Q: What surface of the target does this nanobody cover?

A: The target is a GIY-YIG catalytic domain protein from Olsenella. The nanobody covers a patch of strands, loops and helices where acidic side chains lie among nonpolar ones and exposed backbone. All structures and outcomes here reflect a computed view of the interface rather than a measurement.

Q: These are the sequences, numbered sequentially along each chain rather than by an antibody scheme.

Target: MPEAEPSAGQKGRPVSGESAPKPRTYYVYVLECEDGSLYSGITTDVVRRLREHLSQRPPGARYTQRHRPVGLRGLWACEGRSPACRLEWRLHHASRPQKLELLAAPELAGGEWGPVGKEERLVLWEEAVVPTGA

Starting nanobody: QVQLQESGGGLVQPGGSLRLSCAASGFTFSSHTMYWVRQAPEKGLEWVSTISPRSGNIYYKDSVKGRFTVSRDNAKNTLYLQMNSLKPEDAAQYYCATLLRISGRLDLYRGQGTQVTVSS

Structure prediction before any mutation:
């Protein structure tokens, strides 16, 4: 016998009732490695994730442990994990020429993803290669 | 304190024009890439346009190319979006935004937004 599923509860709402909390910002990134290969991933914290890859140890990826990252070749911002996973999936299934086309014209990712320009990618990269204070 | 304050929204007929402005303060505006993003009811956030610090790199989502023009005035700490040939699908809350590191993590900062309504 079919059973009515309990109504999906609304999560706790803001007290004011003005707006629901926005989804967390996610980033989709593409690293260039020393052998010219490209590695893509997602994160909520770009500099932390870059440092993990640059350490070449866990929690960095196995791929970048064997292939030293040498640059942040692409970066997009989006709202929520789902769009980030979708662009990451597209990158994982793209041929190298398709990846290079997207990196050269990052707006081709679509309206869910905001490109982060070369100047800002360089600043993030340079911060990640400098050891943290303390 | 970082502030982004959008203005210039309103009600317009299809085919009409609006010019949005965004006044920025509390960070070095001239060194940051700025974005226009929009959100319609029951839809996700949509990146509309991107402009680099010195306006050397400008991106538009495909559906607004040729109709919208982003610009900035770094002396006035102001971002602009000229919207021409407006369509019902352009109706949304429009936000200016930038990526900032306030507490060591990069986050998207956006203002309260300004409403653009396109009526038949």
């Amino acid at each position: 016998m079919p059973e009515a599923e309990p109504s999906a509860g609304q999560k706790g709402r803001p007290v004011s009732g003005e707006s629901a909390p926005k989804p967390r910002t996610y980033y989709v990134y593409v690293l260039e490695c020393e052998d010219g290969s490209l590695y893509s991933g997602i994160t909520t914290d770009v500099v932390r994730r870059l440092r993990e890859h640059l350490s070449q140890r866990p929690p960095g990826a196995r791929y970048t442990q064997r292939h030293r990252p040498v640059g942040l070749r692409g970066l997009w911002a989006c709202e929520g994990r789902s769009p980030a996973c979708r662009l990451e999936w597209r990158l994982h299934h793209a041929s190298r020429p398709q990846k290079l086309e997207l990196l050269a014209a990052p707006e081709l990712a679509g309206g869910e993803w905001g490109p982060v320009g070369k100047e800002e990618r360089l600043v993030l990269w340079e911060e990640a290669v400098v050891p943290t204070g303390a | 304190q970082v502030q982004l304050q959008e203005s210039g929204g309103g009600l317009v007929q299809p085919g009409g024009s609006l010019r949005l402005s965004c006044a920025a303060s509390g960070f070095t505006f001239s060194s940051h890439t700025m974005y226009w993003v929009r959100q319609a009811p029951e839809k996700g956030l949509e990146w509309v346009s991107t402009i680099s610090p010195r306006s050397g790199n400008i991106y538009y989502k495909d559906s607004v190319k040729g109709r919208f023009t982003v610009s900035r005035d770094n002396a006035k700490n102001t971002l602009y979006l000229q919207m021409n040939s407006l369509k019902p699908e352009d109706a949304a809350q429009y936000y200016c935004a930038t990526l900032l590191r306030i507490s060591g993590r990069l986050d998207l900062y956006r203002g309260q937004g300004t409403q653009v309504t396109v009526s038949s």

The start is our reference until a candidate beats it. Would the nanobody mutation R101K outcompete it for the target?

A: No, it is predicted to lose. Arg101 in CDR3 rests against target Glu127 and forms a salt bridge with it, whereas the lysine candidate cannot be placed reliably. Charge is preserved, so arginine's reach and broad hydrogen-bonding tip probably matter.

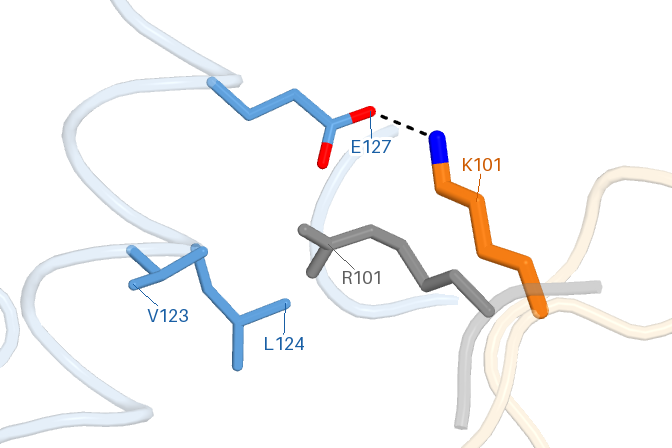
R101K, with the old side chain gray, the new one orange, and target Val123, Leu124 and Glu127 blue. Each close-up shows one of several predicted models, with close polar atoms joined by dashes; the text counts only contacts that most of the models share.

Q: Does R54G, in CDR2, leave binding unchanged?

A: No, predicted binding goes up, and this candidate becomes the reference. Neither arginine nor glycine keeps a lasting contact with the target, so direct contacts don't explain it. The nanobody shifts position, perhaps because glycine lets the loop settle differently.

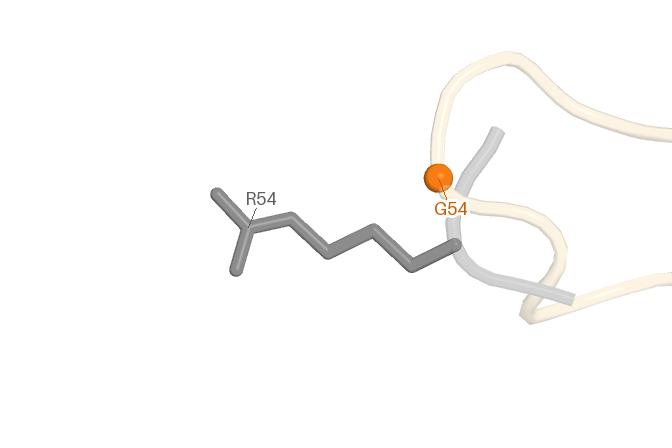
R54G, with no target residue near enough to be drawn.

Q: Is R105E, in CDR3, an upgrade over the reference?

A: No, it is a large predicted downgrade. The binder's Arg105 lies against target Asp45, close to the like charge of target Arg24. Glutamate forms a salt bridge with Arg24, and binder Asp107 gains a hydrogen bond to target Thr25. However, the new acid sits beside Asp45, and that repulsion may contribute to the loss.

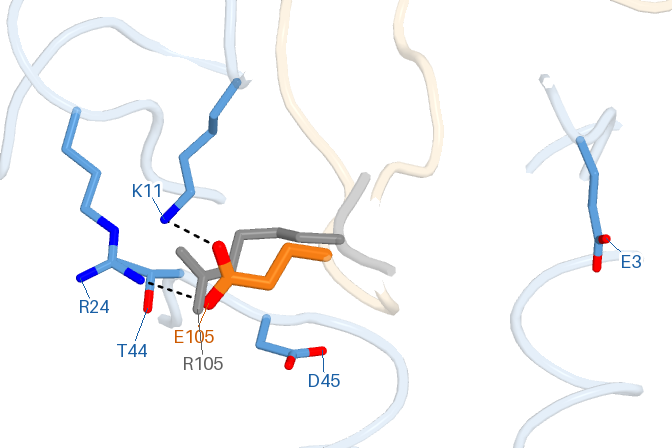
R105E with target residues including Arg24, Thr44 and Asp45.

Q: Would the L99Y candidate outcompete the reference?

A: No, it is expected to lose by a wide margin. Leu99 in CDR3 makes a nonpolar contact with target Tyr27. With tyrosine, no dependable binding arrangement emerges, suggesting that the larger, rigid ring doesn't fit.

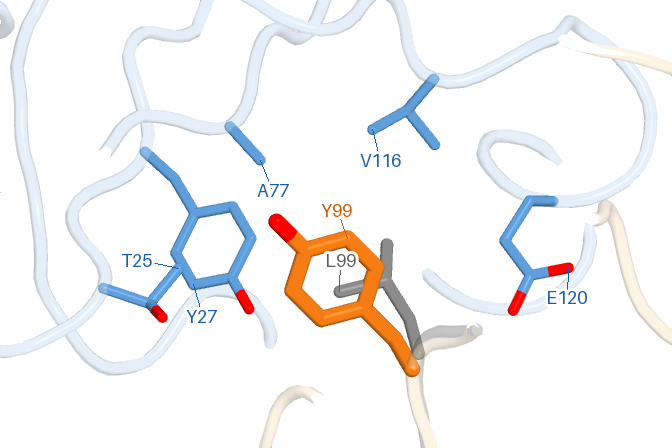
L99Y laid onto the earlier design's pose, with target residues including Tyr27, Ala77 and Val116.

Q: Does Y109D, in CDR3, leave binding as it is?

A: No, modelled binding goes down. Neither residue touches the target consistently, but with aspartate, binder Leu106 loses its packing against target Tyr27. The effect may be indirect, through the shape of the loop.

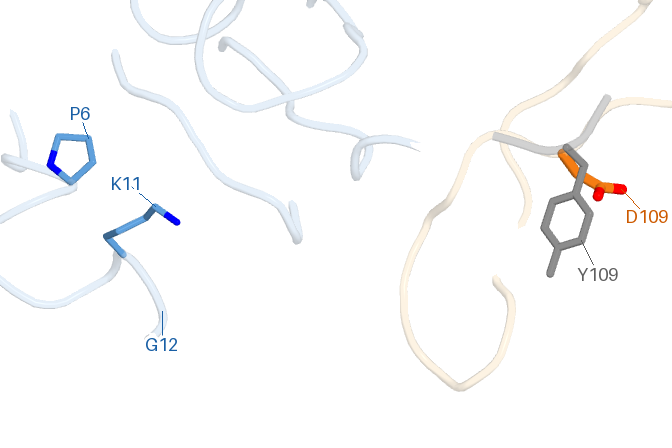
Y109D with target Pro6, Lys11 and Gly12.

Q: Is Y109L an upgrade?

A: No, it is predicted to be a sideways move, so the reference keeps tyrosine. Leucine likewise has no persistent target contact. Taken with the aspartate result, this suggests that hydrophobic bulk supports the loop without needing to be aromatic.

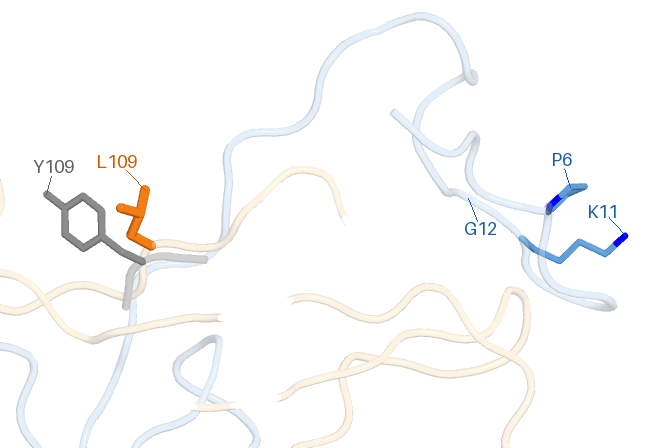
Y109L with target Pro6, Lys11 and Gly12.

Q: Would Y35H, in CDR1, outcompete the reference?

A: Plausibly not; they look evenly matched in the prediction, and tyrosine stays. In this reference, Tyr35 only grazes target Pro115 and Val116, and histidine just brushes Pro115. The nanobody shifts and its Trp47 loses contact with target Glu112, at no evident net cost.

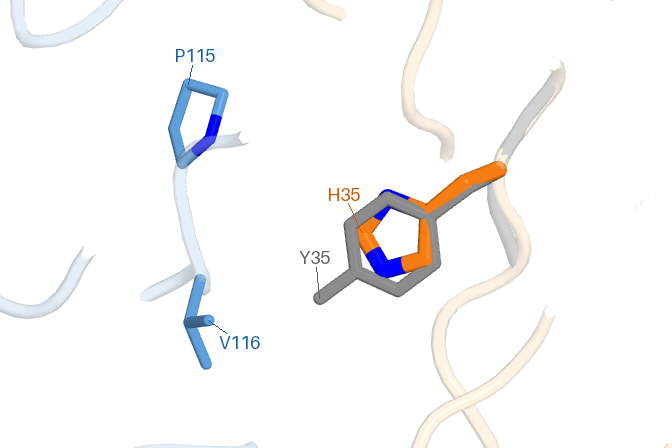
Y35H with target Pro115 and Val116.

Q: Does L99W leave binding unchanged?

A: No, predicted binding falls sharply. Leucine sits against target Tyr27, while the tryptophan candidate has no trustworthy placement. As with tyrosine, crowding by a large ring is a likely cause.

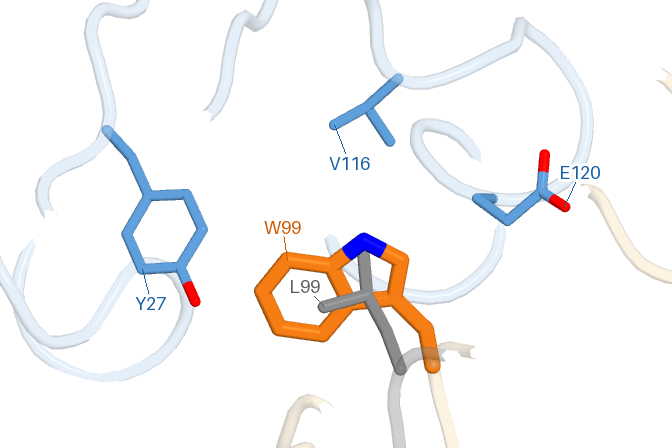
L99W with target Tyr27, Val116 and Glu120.

Q: Is R105H an upgrade?

A: No, it is a computed downgrade. Histidine removes the like-charge pairing with target Arg24 and replaces arginine's packing against target Asp45 with a hydrogen bond. A long, positive side chain seems to suit this spot better than a shorter, mostly neutral one.

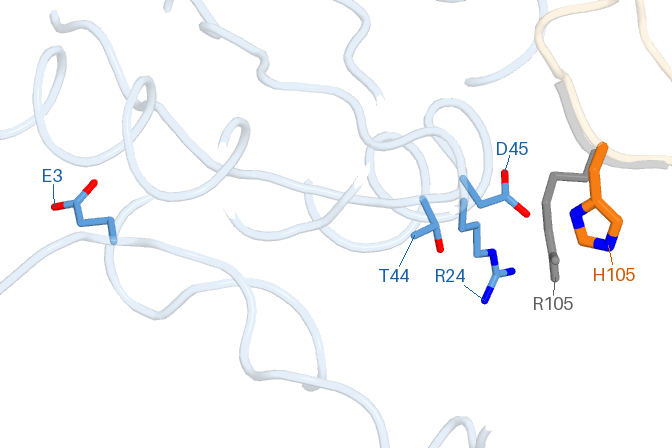
R105H with target Glu3, Arg24, Thr44 and Asp45.

Q: Would P53G, in CDR2, outcompete the reference?

A: Yes, the prediction is that it would, and it joins R54G in the reference. Proline leans on target Glu119, which glycine hardly reaches, so added contact isn't the explanation. Removing proline's ring may free the backbone to take a more suitable shape.

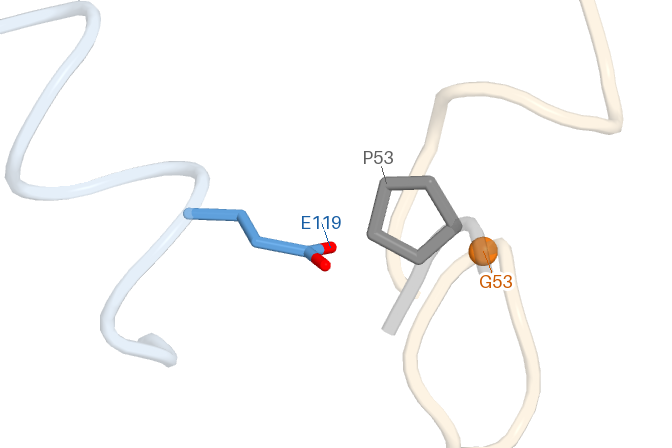
P53G with target Glu119.

Q: With both glycines in place, does L99Y leave binding unchanged?

A: No, computed binding again drops steeply. Leucine still meets target Tyr27, and the tyrosine candidate still cannot be positioned with confidence. Loosening CDR2 apparently makes no room for a ring here.

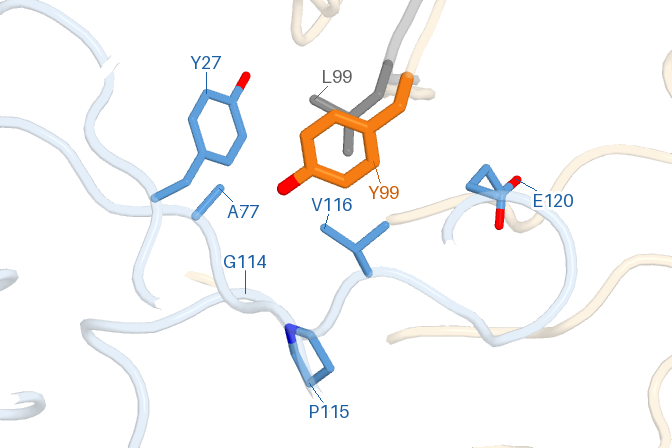
L99Y with target residues including Tyr27, Ala77, Pro115 and Val116.

Q: Is N57E, in CDR2, an upgrade?

A: Yes, it is a predicted upgrade, and the reference now carries it too. Asparagine has no stable partner on the target. Glutamate lies along target Gly117 and Lys118 and hydrogen-bonds to the Lys118 backbone. Its extra length probably brings an acceptor within reach of the main chain; no salt bridge with the lysine appears.

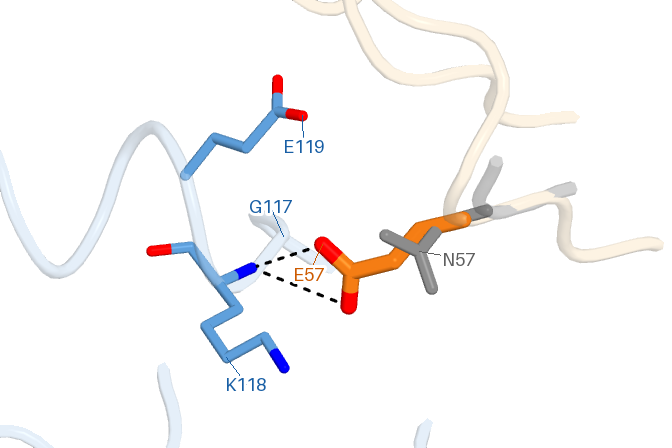
N57E with target Gly117, Lys118 and Glu119.

Q: Would L106I, in CDR3, outcompete this reference?

A: No, it is expected to lose. The binder's Leu106 nestles against target Tyr27 and Leu124, and its backbone hydrogen-bonds to Tyr27. Isoleucine retains only the Leu124 contact. It is the same size but branches nearer the backbone, which may spoil the fit against Tyr27.

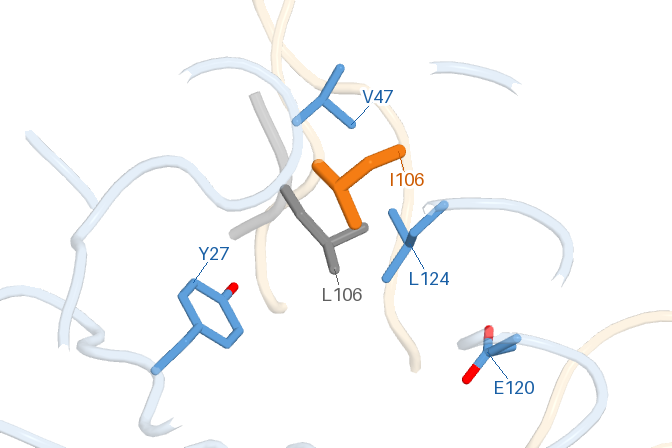
L106I with target Tyr27, Val47, Glu120 and Leu124.

Q: Does E57W leave binding as it is?

A: No, modelled binding goes far down. Tryptophan touches target Pro115 and Gly117 but gives up glutamate's packing and hydrogen bond with target Lys118. Its ring cannot stand in for a carboxylate as an acceptor, and the bulk may be an additional burden.

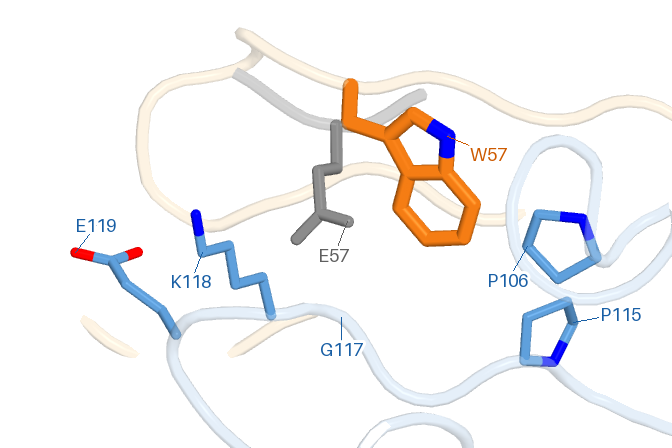
E57W with target residues including Pro115, Gly117 and Lys118.

Q: Is L108H, in CDR3, an upgrade?

A: No, it is predicted to be a downgrade. The backbone of binder Leu108 hydrogen-bonds to target Thr25; with histidine, it bonds to target Lys22 instead, and the residue rests against Thr25.

Elsewhere, binder Tyr35 loses the hydrogen bond it has in this reference to the target's Pro115 backbone, and binder Thr50 makes one there. Framework Trp47 gains contact with target Glu107 and Pro115 but loses target Ala77 and a bond to the Glu112 backbone. The cost may be spread across this rearrangement.

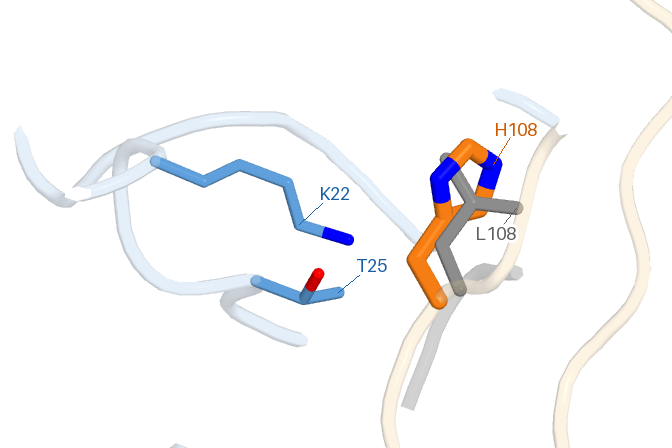
L108H with target Lys22 and Thr25.

Q: Would Y59M, in CDR2, outcompete the reference?

A: No, the prediction has it losing. The binder's Tyr59 spans target Pro106, Glu107 and Pro115, while methionine reaches only the prolines. Binder Trp47 again picks up target Glu107 and Pro115 while losing Ala77 and its Glu112 backbone bond, and binder Tyr35 loses its bond to Pro115. A flat ring probably covers this proline-lined surface better than a flexible chain.

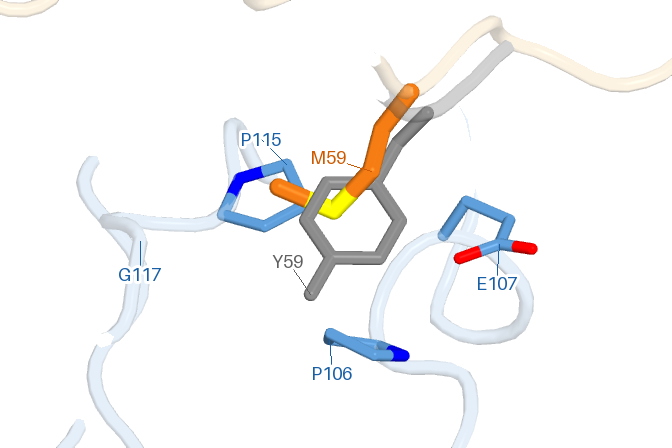
Y59M with target Pro106, Glu107, Pro115 and Gly117.

Q: Does L106D leave binding unchanged?

A: No, predicted binding is much weaker. Aspartate still touches target Tyr27 but loses leucine's backbone bond to it and the contact with target Leu124. It meets target Asp45 and Val46 instead, bonding to the Val46 backbone. Losing nonpolar packing while bringing two acids together is probably costly.

Elsewhere, binder Thr50 and Glu57 gain bonds to the target backbone at Pro115 and Glu119, respectively. Binder Tyr35 loses its Pro115 bond, and binder Trp47 lets go of target Glu112.

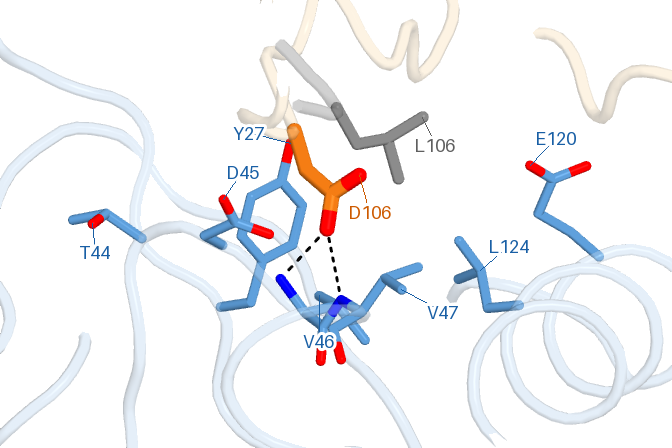
L106D with target residues including Tyr27, Asp45, Val46 and Leu124.

Q: Is R105E an upgrade on the present reference?

A: No, it remains a predicted downgrade, though a smaller one than before. Arginine now lies against both Arg24 and Asp45 of the target. Glutamate trades that packing for a salt bridge with Arg24, and binder Leu99 gains contact with target Ala77. No close repulsion from Asp45 appears this time, so lost packing against Asp45 is the likelier common cause across the mutations here.

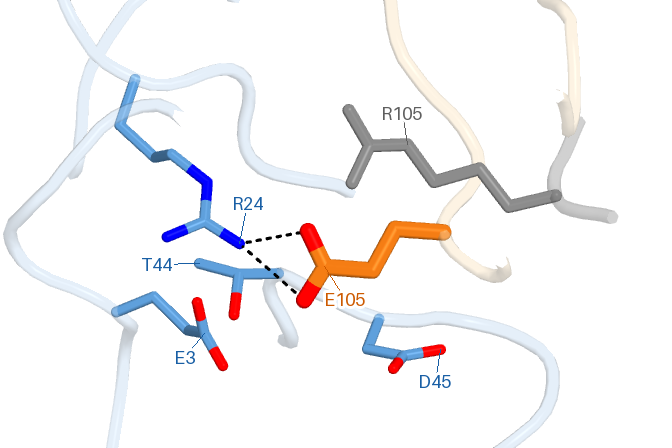
R105E with target Glu3, Arg24, Thr44 and Asp45.

Q: Which candidate is best overall?

A: The one carrying P53G, R54G and N57E, all in CDR2. It is predicted to bind far better than the start, and its interface is modelled with confidence.

Final nanobody: QVQLQESGGGLVQPGGSLRLSCAASGFTFSSHTMYWVRQAPEKGLEWVSTISGGSGEIYYKDSVKGRFTVSRDNAKNTLYLQMNSLKPEDAAQYYCATLLRISGRLDLYRGQGTQVTVSS

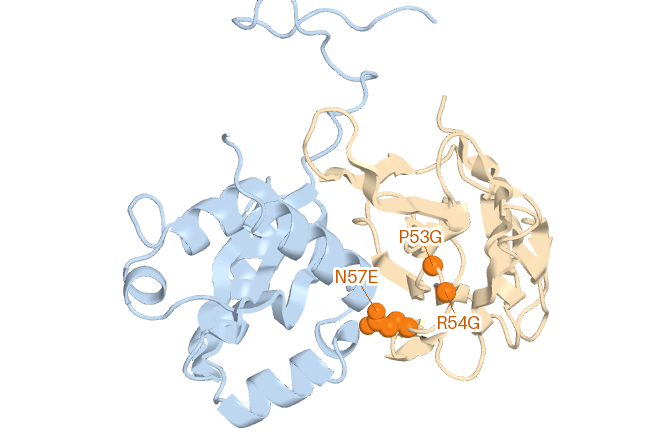
The final complex, with the target pale blue, the binder pale orange and the side chains that differ from the start as orange spheres.

Q: What does this target want from a binder?

A: In CDR3, the predictions favor leucines at 99 and 106 against target Tyr27, and Leu108 with its backbone bonded to target Thr25. They favor arginines at 101 and 105, facing target Glu127 and Asp45. In CDR2, they favor flexible glycines at 53 and 54, glutamate at 57 to reach the target's Lys118 backbone, and tyrosine at 59 across the target's prolines.

The framework also takes part, though no mutation tests it: Trp47 covers target Ala77, Cys78 and the loop from Gly111 to Gly114, Leu45 meets target Glu79, and Lys65 forms a salt bridge with target Glu107. Binder position 35 tolerates histidine, and 109 tolerates leucine.

The predictions argue most strongly against large rings at binder position 99, tryptophan at 57 and acids at 105 or 106, and they also disfavor aspartate at 109. Even the conservative R101K and L106I lose ground, and a new salt bridge need not repay the packing it replaces.